The target is the type III secretion protein HrpB1_HrpK from Burkholderiales.

Target sequence: MNVAAQYGLPLSPAPLPAQPQRSSAAYQVELVRRLVSTMMVGQMHAQFDDVAYLFRTLSTMLGDNRHLRITLALASAIGGETQPARELLTEGMDDWPGAESAKISVALALKIAGDPEWIRLCEETLAVSNDGDARRFARQLLDQADSRT

Starting minibinder: MSKKLEGLSPEEQADVVDSYITDEELDEEVDKMSPEEVEKYVEIFMFLFSALGFPPPKEDEKVTSKSEKLYLKLYKKYKQ

Predicted complex (target, then binder):
Amino acid sequence: MNVAAQYGLPLSPAPLPAQPQRSSAAYQVELVRRLVSTMMVGQMHAQFDDVAYLFRTLSTMLGDNRHLRITLALASAIGGETQPARELLTEGMDDWPGAESAKISVALALKIAGDPEWIRLCEETLAVSNDGDARRFARQLLDQADSRT
Amino acid sequence: MSKKLEGLSPEEQADVVDSYITDEELDEEVDKMSPEEVEKYVEIFMFLFSALGFPPPKEDEKVTSKSEKLYLKLYKKYKQ
């Protein structure tokens, strides 16, 4: 588990098998997981002011809110809202780590919301991308839609 | 902005938001969801854990937050 190193936190000595996670790094990983999950529940229950506050807290803890914006786009899409997803596409995601996969994550939000633009995004990736992960993800989304007819 | 969360630690913020939802309300919400709704939420949760690099709670993991309980309830229903 390398999430703590990803966020620049000090790591305990090599993780101990079956030990309680008491290190500062392990605690931060558990806390981030909890906060992301709580933000999702708040979004689902229309607690938007609290979600916005949690988003800021998480952004500060992580130092980067780009994946959190995808999280909000996905959660908003359940209610049919496409604006968070479209804002990401309009701003551009080319300088993101894993940018092509991130674009397909945004396509997933459009798919959930019922916006057919997700098809174009997936097909474009399959046509031009050399990113193997993005291509596999795009194919998975298109295959899911075909099996549902 | 939420004034209930101002000045709270991240843990306290989660506790406040978790308090909005009782265990009984979680059960009722999941029970009422169609299979399609359950699938959409589970797909979102699984994507988020993967994208953020966190493993999801295991099915038998003891979780204390209501948000993690919700995920596990959704996942169990999704598998049936």

All structures here are computed, and the effects on binding are predictions that have not been tested by experiment.

## Design 1: F54L

With the swap F54L, predicted binding is improved over the start. Phe54, in a binder loop, lies against target Val29, Val32 and Arg33. Leucine gives up Val29 and keeps the others. Since no contact is added, the smaller aliphatic side chain may simply fit better than a ring. This design becomes the current lead.

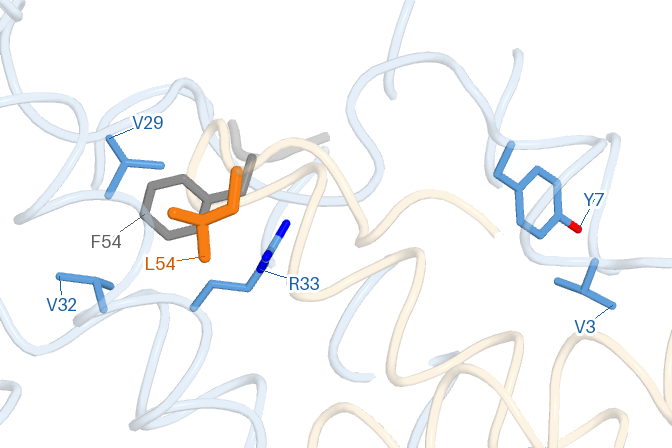
F54L beside target Val29, Val32 and Arg33, with the old side chain gray, the new one orange and target residues blue. In every panel, a dashed line is a polar contact in that particular model; the description keeps to bonds found in a majority of the models.

## Design 2: S2K, P10N, Y20F, E61D

Together, S2K, P10N, Y20F and E61D come out far behind in the prediction. In the current lead, binder Ser2 meets target Asp49, Asp50 and Tyr53, and binder Pro10 nestles against target Leu35, Thr57 and Met61. Binder Tyr20 hydrogen-bonds to target Asp50, while binder Glu61 pairs with target Arg33. The variant cannot be placed reliably, so its contacts are unknown. Added polarity at position 10 and the missing hydroxyl at 20 are plausible liabilities, but neither is isolated.

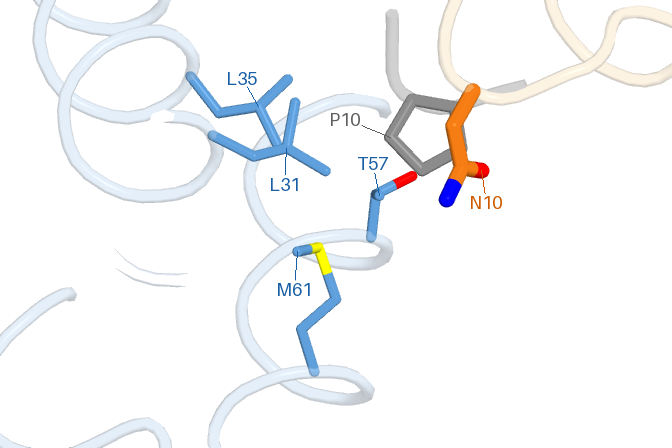
P10N laid onto the current lead's pose, near target Leu31, Leu35, Thr57 and Met61.

## Design 3: S2M, D15S, S50W, Y78G

The set S2M, D15S, S50W and Y78G is predicted to be severely damaging. Binder Met2 reaches target Leu54 and binder Trp50 finds target Ser12 and Pro13, but Ser15 loses the salt bridge that binder Asp15 makes with target Arg34. Binder position 78 has no stable partner before or after. The pose shifts and binder Pro10 leaves target Leu35 and Thr57, suggesting that the new contacts come at the expense of existing ones.

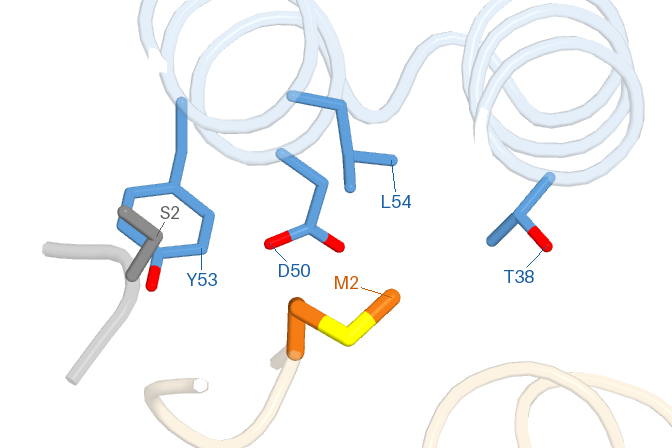
S2M near target Asp50, Tyr53 and Leu54, with the old binder laid onto the new pose.

## Design 4: E68Y

E68Y reduces predicted binding. Glu68, in the binder's fourth helix, forms a salt bridge with target Arg33 and touches Arg34. Tyrosine substitutes a hydrogen bond for the charge pair and also meets target Ser37. Farther off, binder Pro10 and Val17 lose target Leu35 and Asp50, respectively, so accommodating the ring may disturb the fit elsewhere.

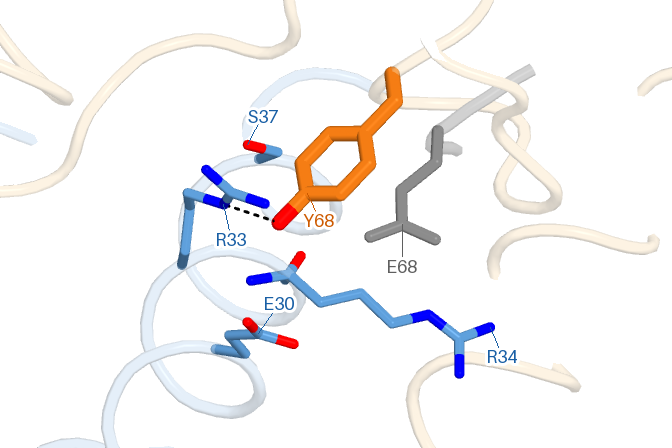
E68Y among target Glu30, Arg33, Arg34 and Ser37.

## Design 5: E29N

After E29N, predicted binding is essentially unchanged, and the current lead stays. Glu29, in the binder's second helix, hydrogen-bonds to target His45, whereas the shorter, neutral asparagine has no lasting contact. That bond appears to contribute little.

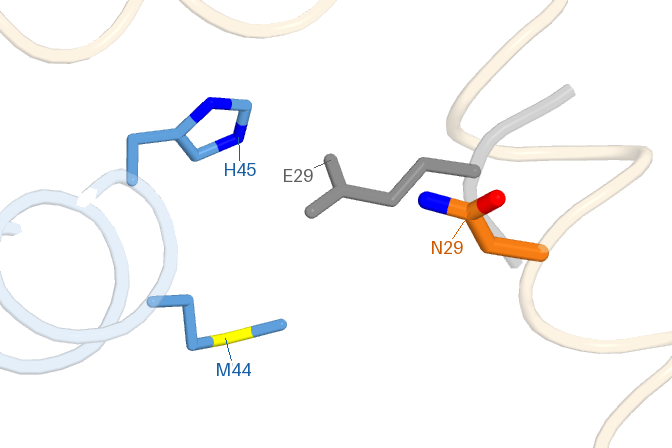
E29N near target Met44 and His45.

## Design 6: E68Q

E68Q is predicted to be tolerated, without displacing the current lead. Glutamine keeps glutamate's size but loses the salt bridge, only grazing target Arg33, Arg34 and Ser37. The charge therefore seems dispensable, which points to bulk or shape as tyrosine's problem at this position.

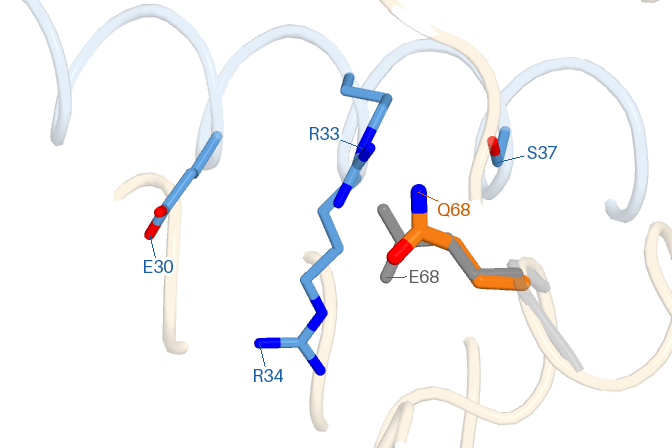
E68Q among target Glu30, Arg33, Arg34 and Ser37.

## Design 7: D15E, K40L, Y41M, Y78S

Combining D15E, K40L, Y41M and Y78S leaves the prediction about level, and none is kept. Binder Glu15 retains its charge but not the salt bridge to target Arg34. In the binder's third helix, Leu40 is as marginal a contact as the lysine it replaces, and Met41 keeps target Ile78 while losing Met44. Binder position 78 remains unengaged. These losses are either minor or offset by other changes.

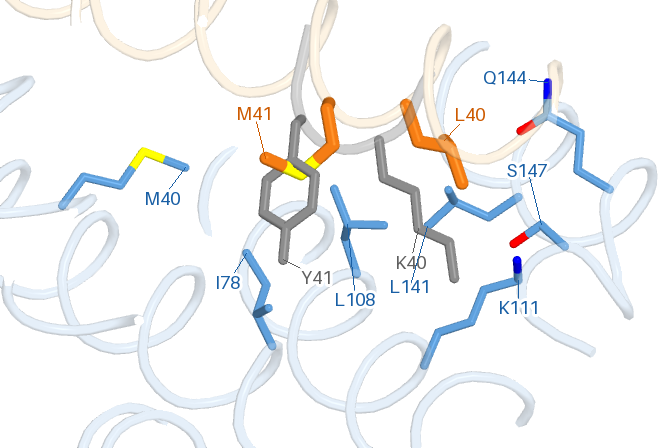
Y41M and K40L near target Met40, Ile78, Leu108 and Lys111, with the old binder laid onto the new pose.

## Design 8: L48M

The modelled interface improves greatly with L48M. Leu48, in the binder's third helix, contacts target Val36 and Thr71. Methionine holds both and extends to target Met40 and Leu74. Its longer, unbranched, flexible side chain probably fills this largely nonpolar space between target helices more completely. Nearby, binder Ala51 gains target Ile70. The current lead now carries F54L and L48M.

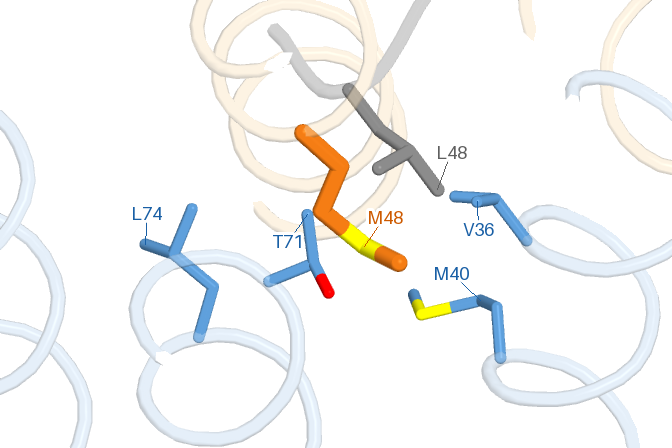
L48M among target Val36, Met40, Thr71 and Leu74.

## Design 9: V17Q, E29H, A51V, L54M

V17Q, E29H, A51V and L54M are jointly computed to be highly unfavorable. Binder Val17 rests on target Thr38 and Asp50; glutamine leaves Asp50 and hydrogen-bonds to target Ser37 and Thr38. Binder His29, Val51 and Met54 lose their predecessors' contacts with target His45, Ile70 and Val32, respectively. The pose moves, separating binder Tyr41 and Ile44 from target Met40. The new hydrogen bonds apparently cannot repay the lost packing.

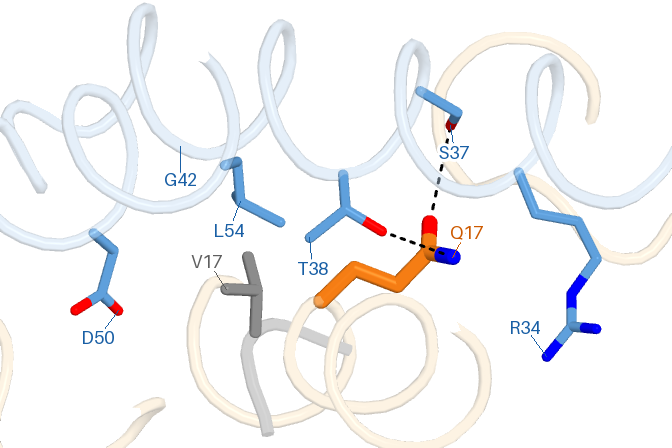
V17Q near target Ser37, Thr38 and Asp50.

## Design 10: Y78E

Y78E falls behind in the prediction. In the current lead, Tyr78 of the binder's fourth helix touches target Val3 and Tyr7. Glutamate holds neither, and binder Met48 loses target Leu74. Serine was tolerated here within a group, when the tyrosine had no stable partner, so the cost may reflect either the lost contacts or the added charge.

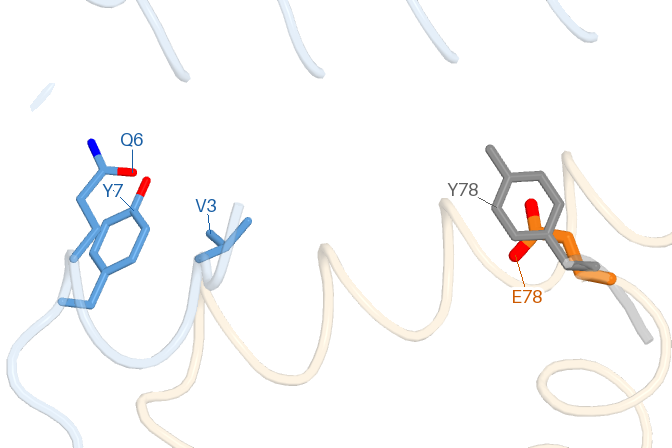
Y78E beside target Val3, Gln6 and Tyr7.

## Design 11: A14I, F47G, F49Y, S67G

The design with A14I, F47G, F49Y and S67G comes out ahead in the prediction. In the binder's first helix, Ile14 keeps alanine's contact with target Arg34 and adds Leu35. Binder Tyr49 stays against target Arg33, adds Val36 and can now hydrogen-bond to target Ser37.

The glycines surrender contacts: binder Phe47 had covered target Ser105 and Leu108, and binder Ser67 had hydrogen-bonded to target Thr38. Binder Asp15 also loses its salt bridge. The gains presumably outweigh the losses, though no single swap can be credited. All four join the current lead.

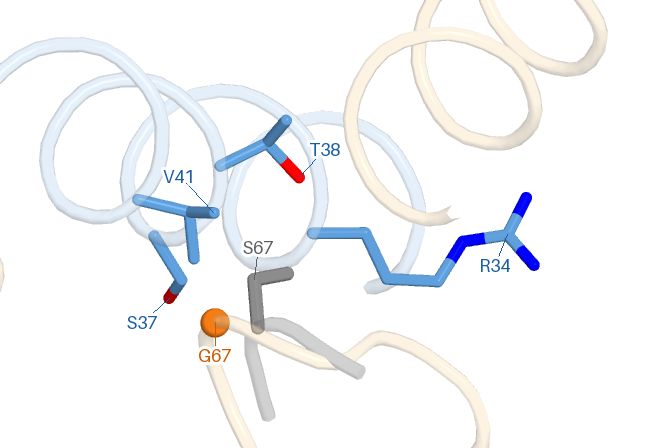
S67G near target Ser37, Thr38 and Val41.

## Design 12: I44L

Predicted binding is reduced by I44L. Ile44, in the binder's third helix, fits among target Met40, Leu74, Ile78 and Ile112, and leucine loses Ile112. These side chains are isomers, so the position of the branch seems to matter as well as hydrophobicity.

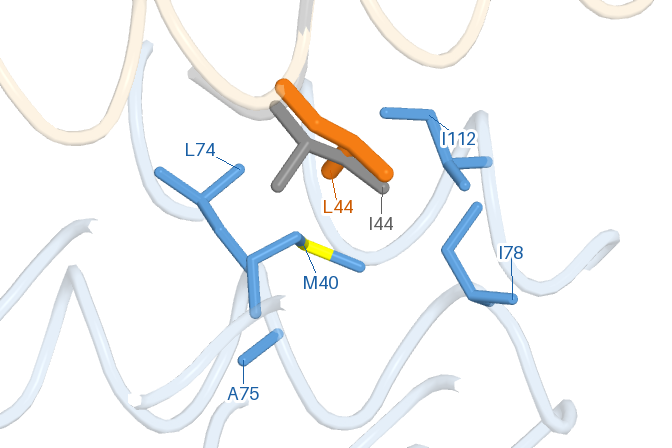
I44L among target Met40, Leu74, Ile78 and Ile112.

## Design 13: E11L, G47I, M48W, L52Y

With E11L, G47I, M48W and L52Y, the modelled interface deteriorates sharply. Binder Leu11 cannot make glutamate's hydrogen bond to target Tyr27. The others add contacts: binder Ile47 reaches target Leu108, binder Trp48 reaches target Met39, and binder Tyr52 trades target His67 for Leu62 while hydrogen-bonding to target Thr71. Large rings on neighboring helical turns may overfill the site, though their effect cannot be separated from the other swaps.

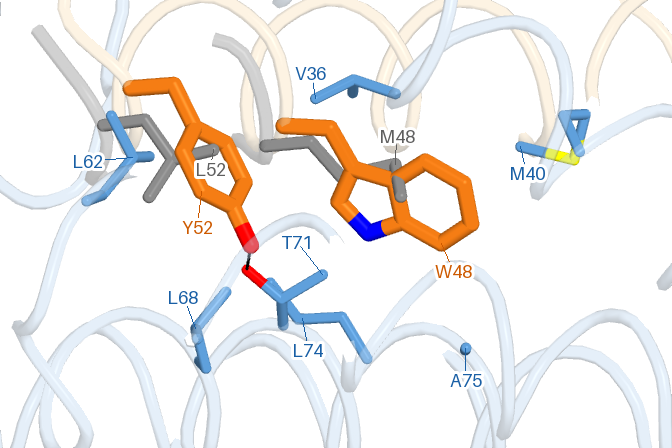
L52Y and M48W among target Val36, Met40, Leu62, Thr71 and Leu74.

## Design 14: Y41P, E43H, L52M, G53N

Y41P, E43H, L52M and G53N are computed to be roughly neutral together and are not carried forward. Binder Pro41 only skims the target's Met40 and Ile78, which tyrosine covered. Binder His43 loses glutamate's salt bridge to target Lys111. Binder Met52 keeps target His67, Leu68 and Thr71 but releases Val36, and binder position 53 remains free. The contacts do not explain why these losses, and a proline in a helix, cost so little.

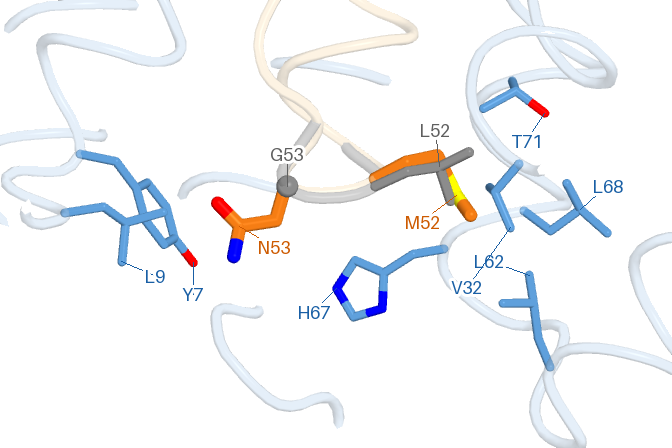
L52M and G53N near target His67, Leu68 and Thr71.

## Design 15: S50N

S50N is predicted to be damaging. Ser50, in the binder's third helix, has no persistent partner. Asparagine hydrogen-bonds to target Ser105, while binder Lys40 loses target Ile78. The cause is unclear, but a new hydrogen bond need not repay the cost of stripping water from polar groups.

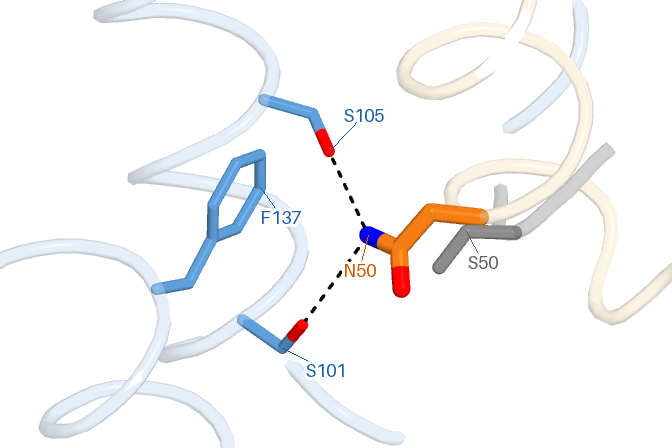
S50N near target Ser101, Ser105 and Phe137.

## Design 16: E29D, L52A, E68G, L70V

The combination E29D, L52A, E68G and L70V is computed to be unfavorable. Binder Asp29 loses target His45, binder Gly68 loses the salt bridge to target Arg33, and binder Val70 keeps target Met44. Binder Ala52 scarcely reaches target Val36, Leu68 and Thr71, where leucine sat closely. Because the polar contacts at 29 and 68 were dispensable earlier, lost packing at 52 is a reasonable suspect, although glycine may also loosen the fourth helix.

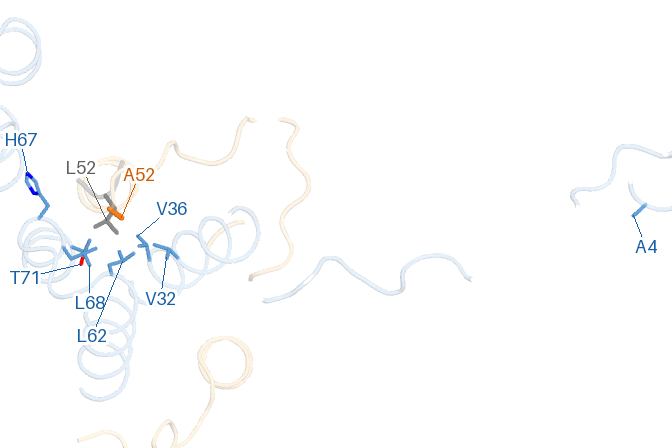
L52A among target Val36, His67, Leu68 and Thr71.

## What the predictions favor

Design 11 is the best overall, far ahead of the start in predicted binding. It carries A14I, F47G, L48M, F49Y, F54L and S67G.

Final sequence: MSKKLEGLSPEEQIDVVDSYITDEELDEEVDKMSPEEVEKYVEIFMGMYSALGLPPPKEDEKVTSKGEKLYLKLYKKYKQ

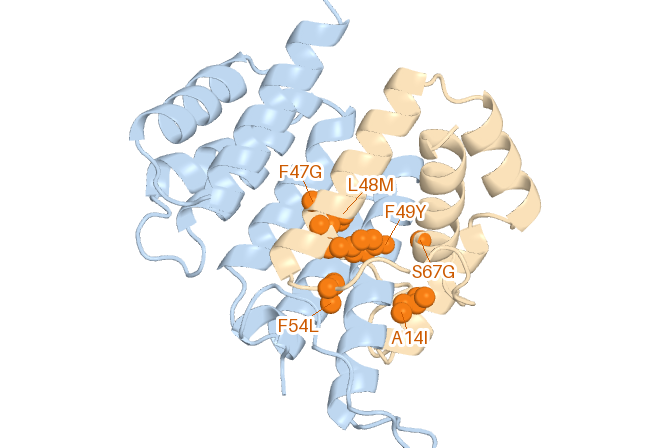
The final complex, with the target pale blue, the binder pale orange and side chains that differ from the start as orange spheres.

The predictions favor well-fitted nonpolar side chains along the binder's third helix, facing target Val36, Met40, Thr71, Leu74 and Ile78. Single swaps support methionine over leucine at 48, isoleucine over leucine at 44, and leucine over phenylalanine at loop position 54. Grouped swaps suggest, less firmly, leucine or methionine at 52, tyrosine at 49, and a nonpolar first-helix face of Pro10, Ile14 and Val17.

Some polar contacts appear negotiable, since the binder tolerates asparagine at 29 and glutamine at 68. The predictions disfavor tyrosine at 68, glutamate at 78 and asparagine at 50, and possibly large rings at 48 and 52 or alanine at 52. Above all, they favor preserving close hydrophobic packing over adding hydrogen bonds that disturb it.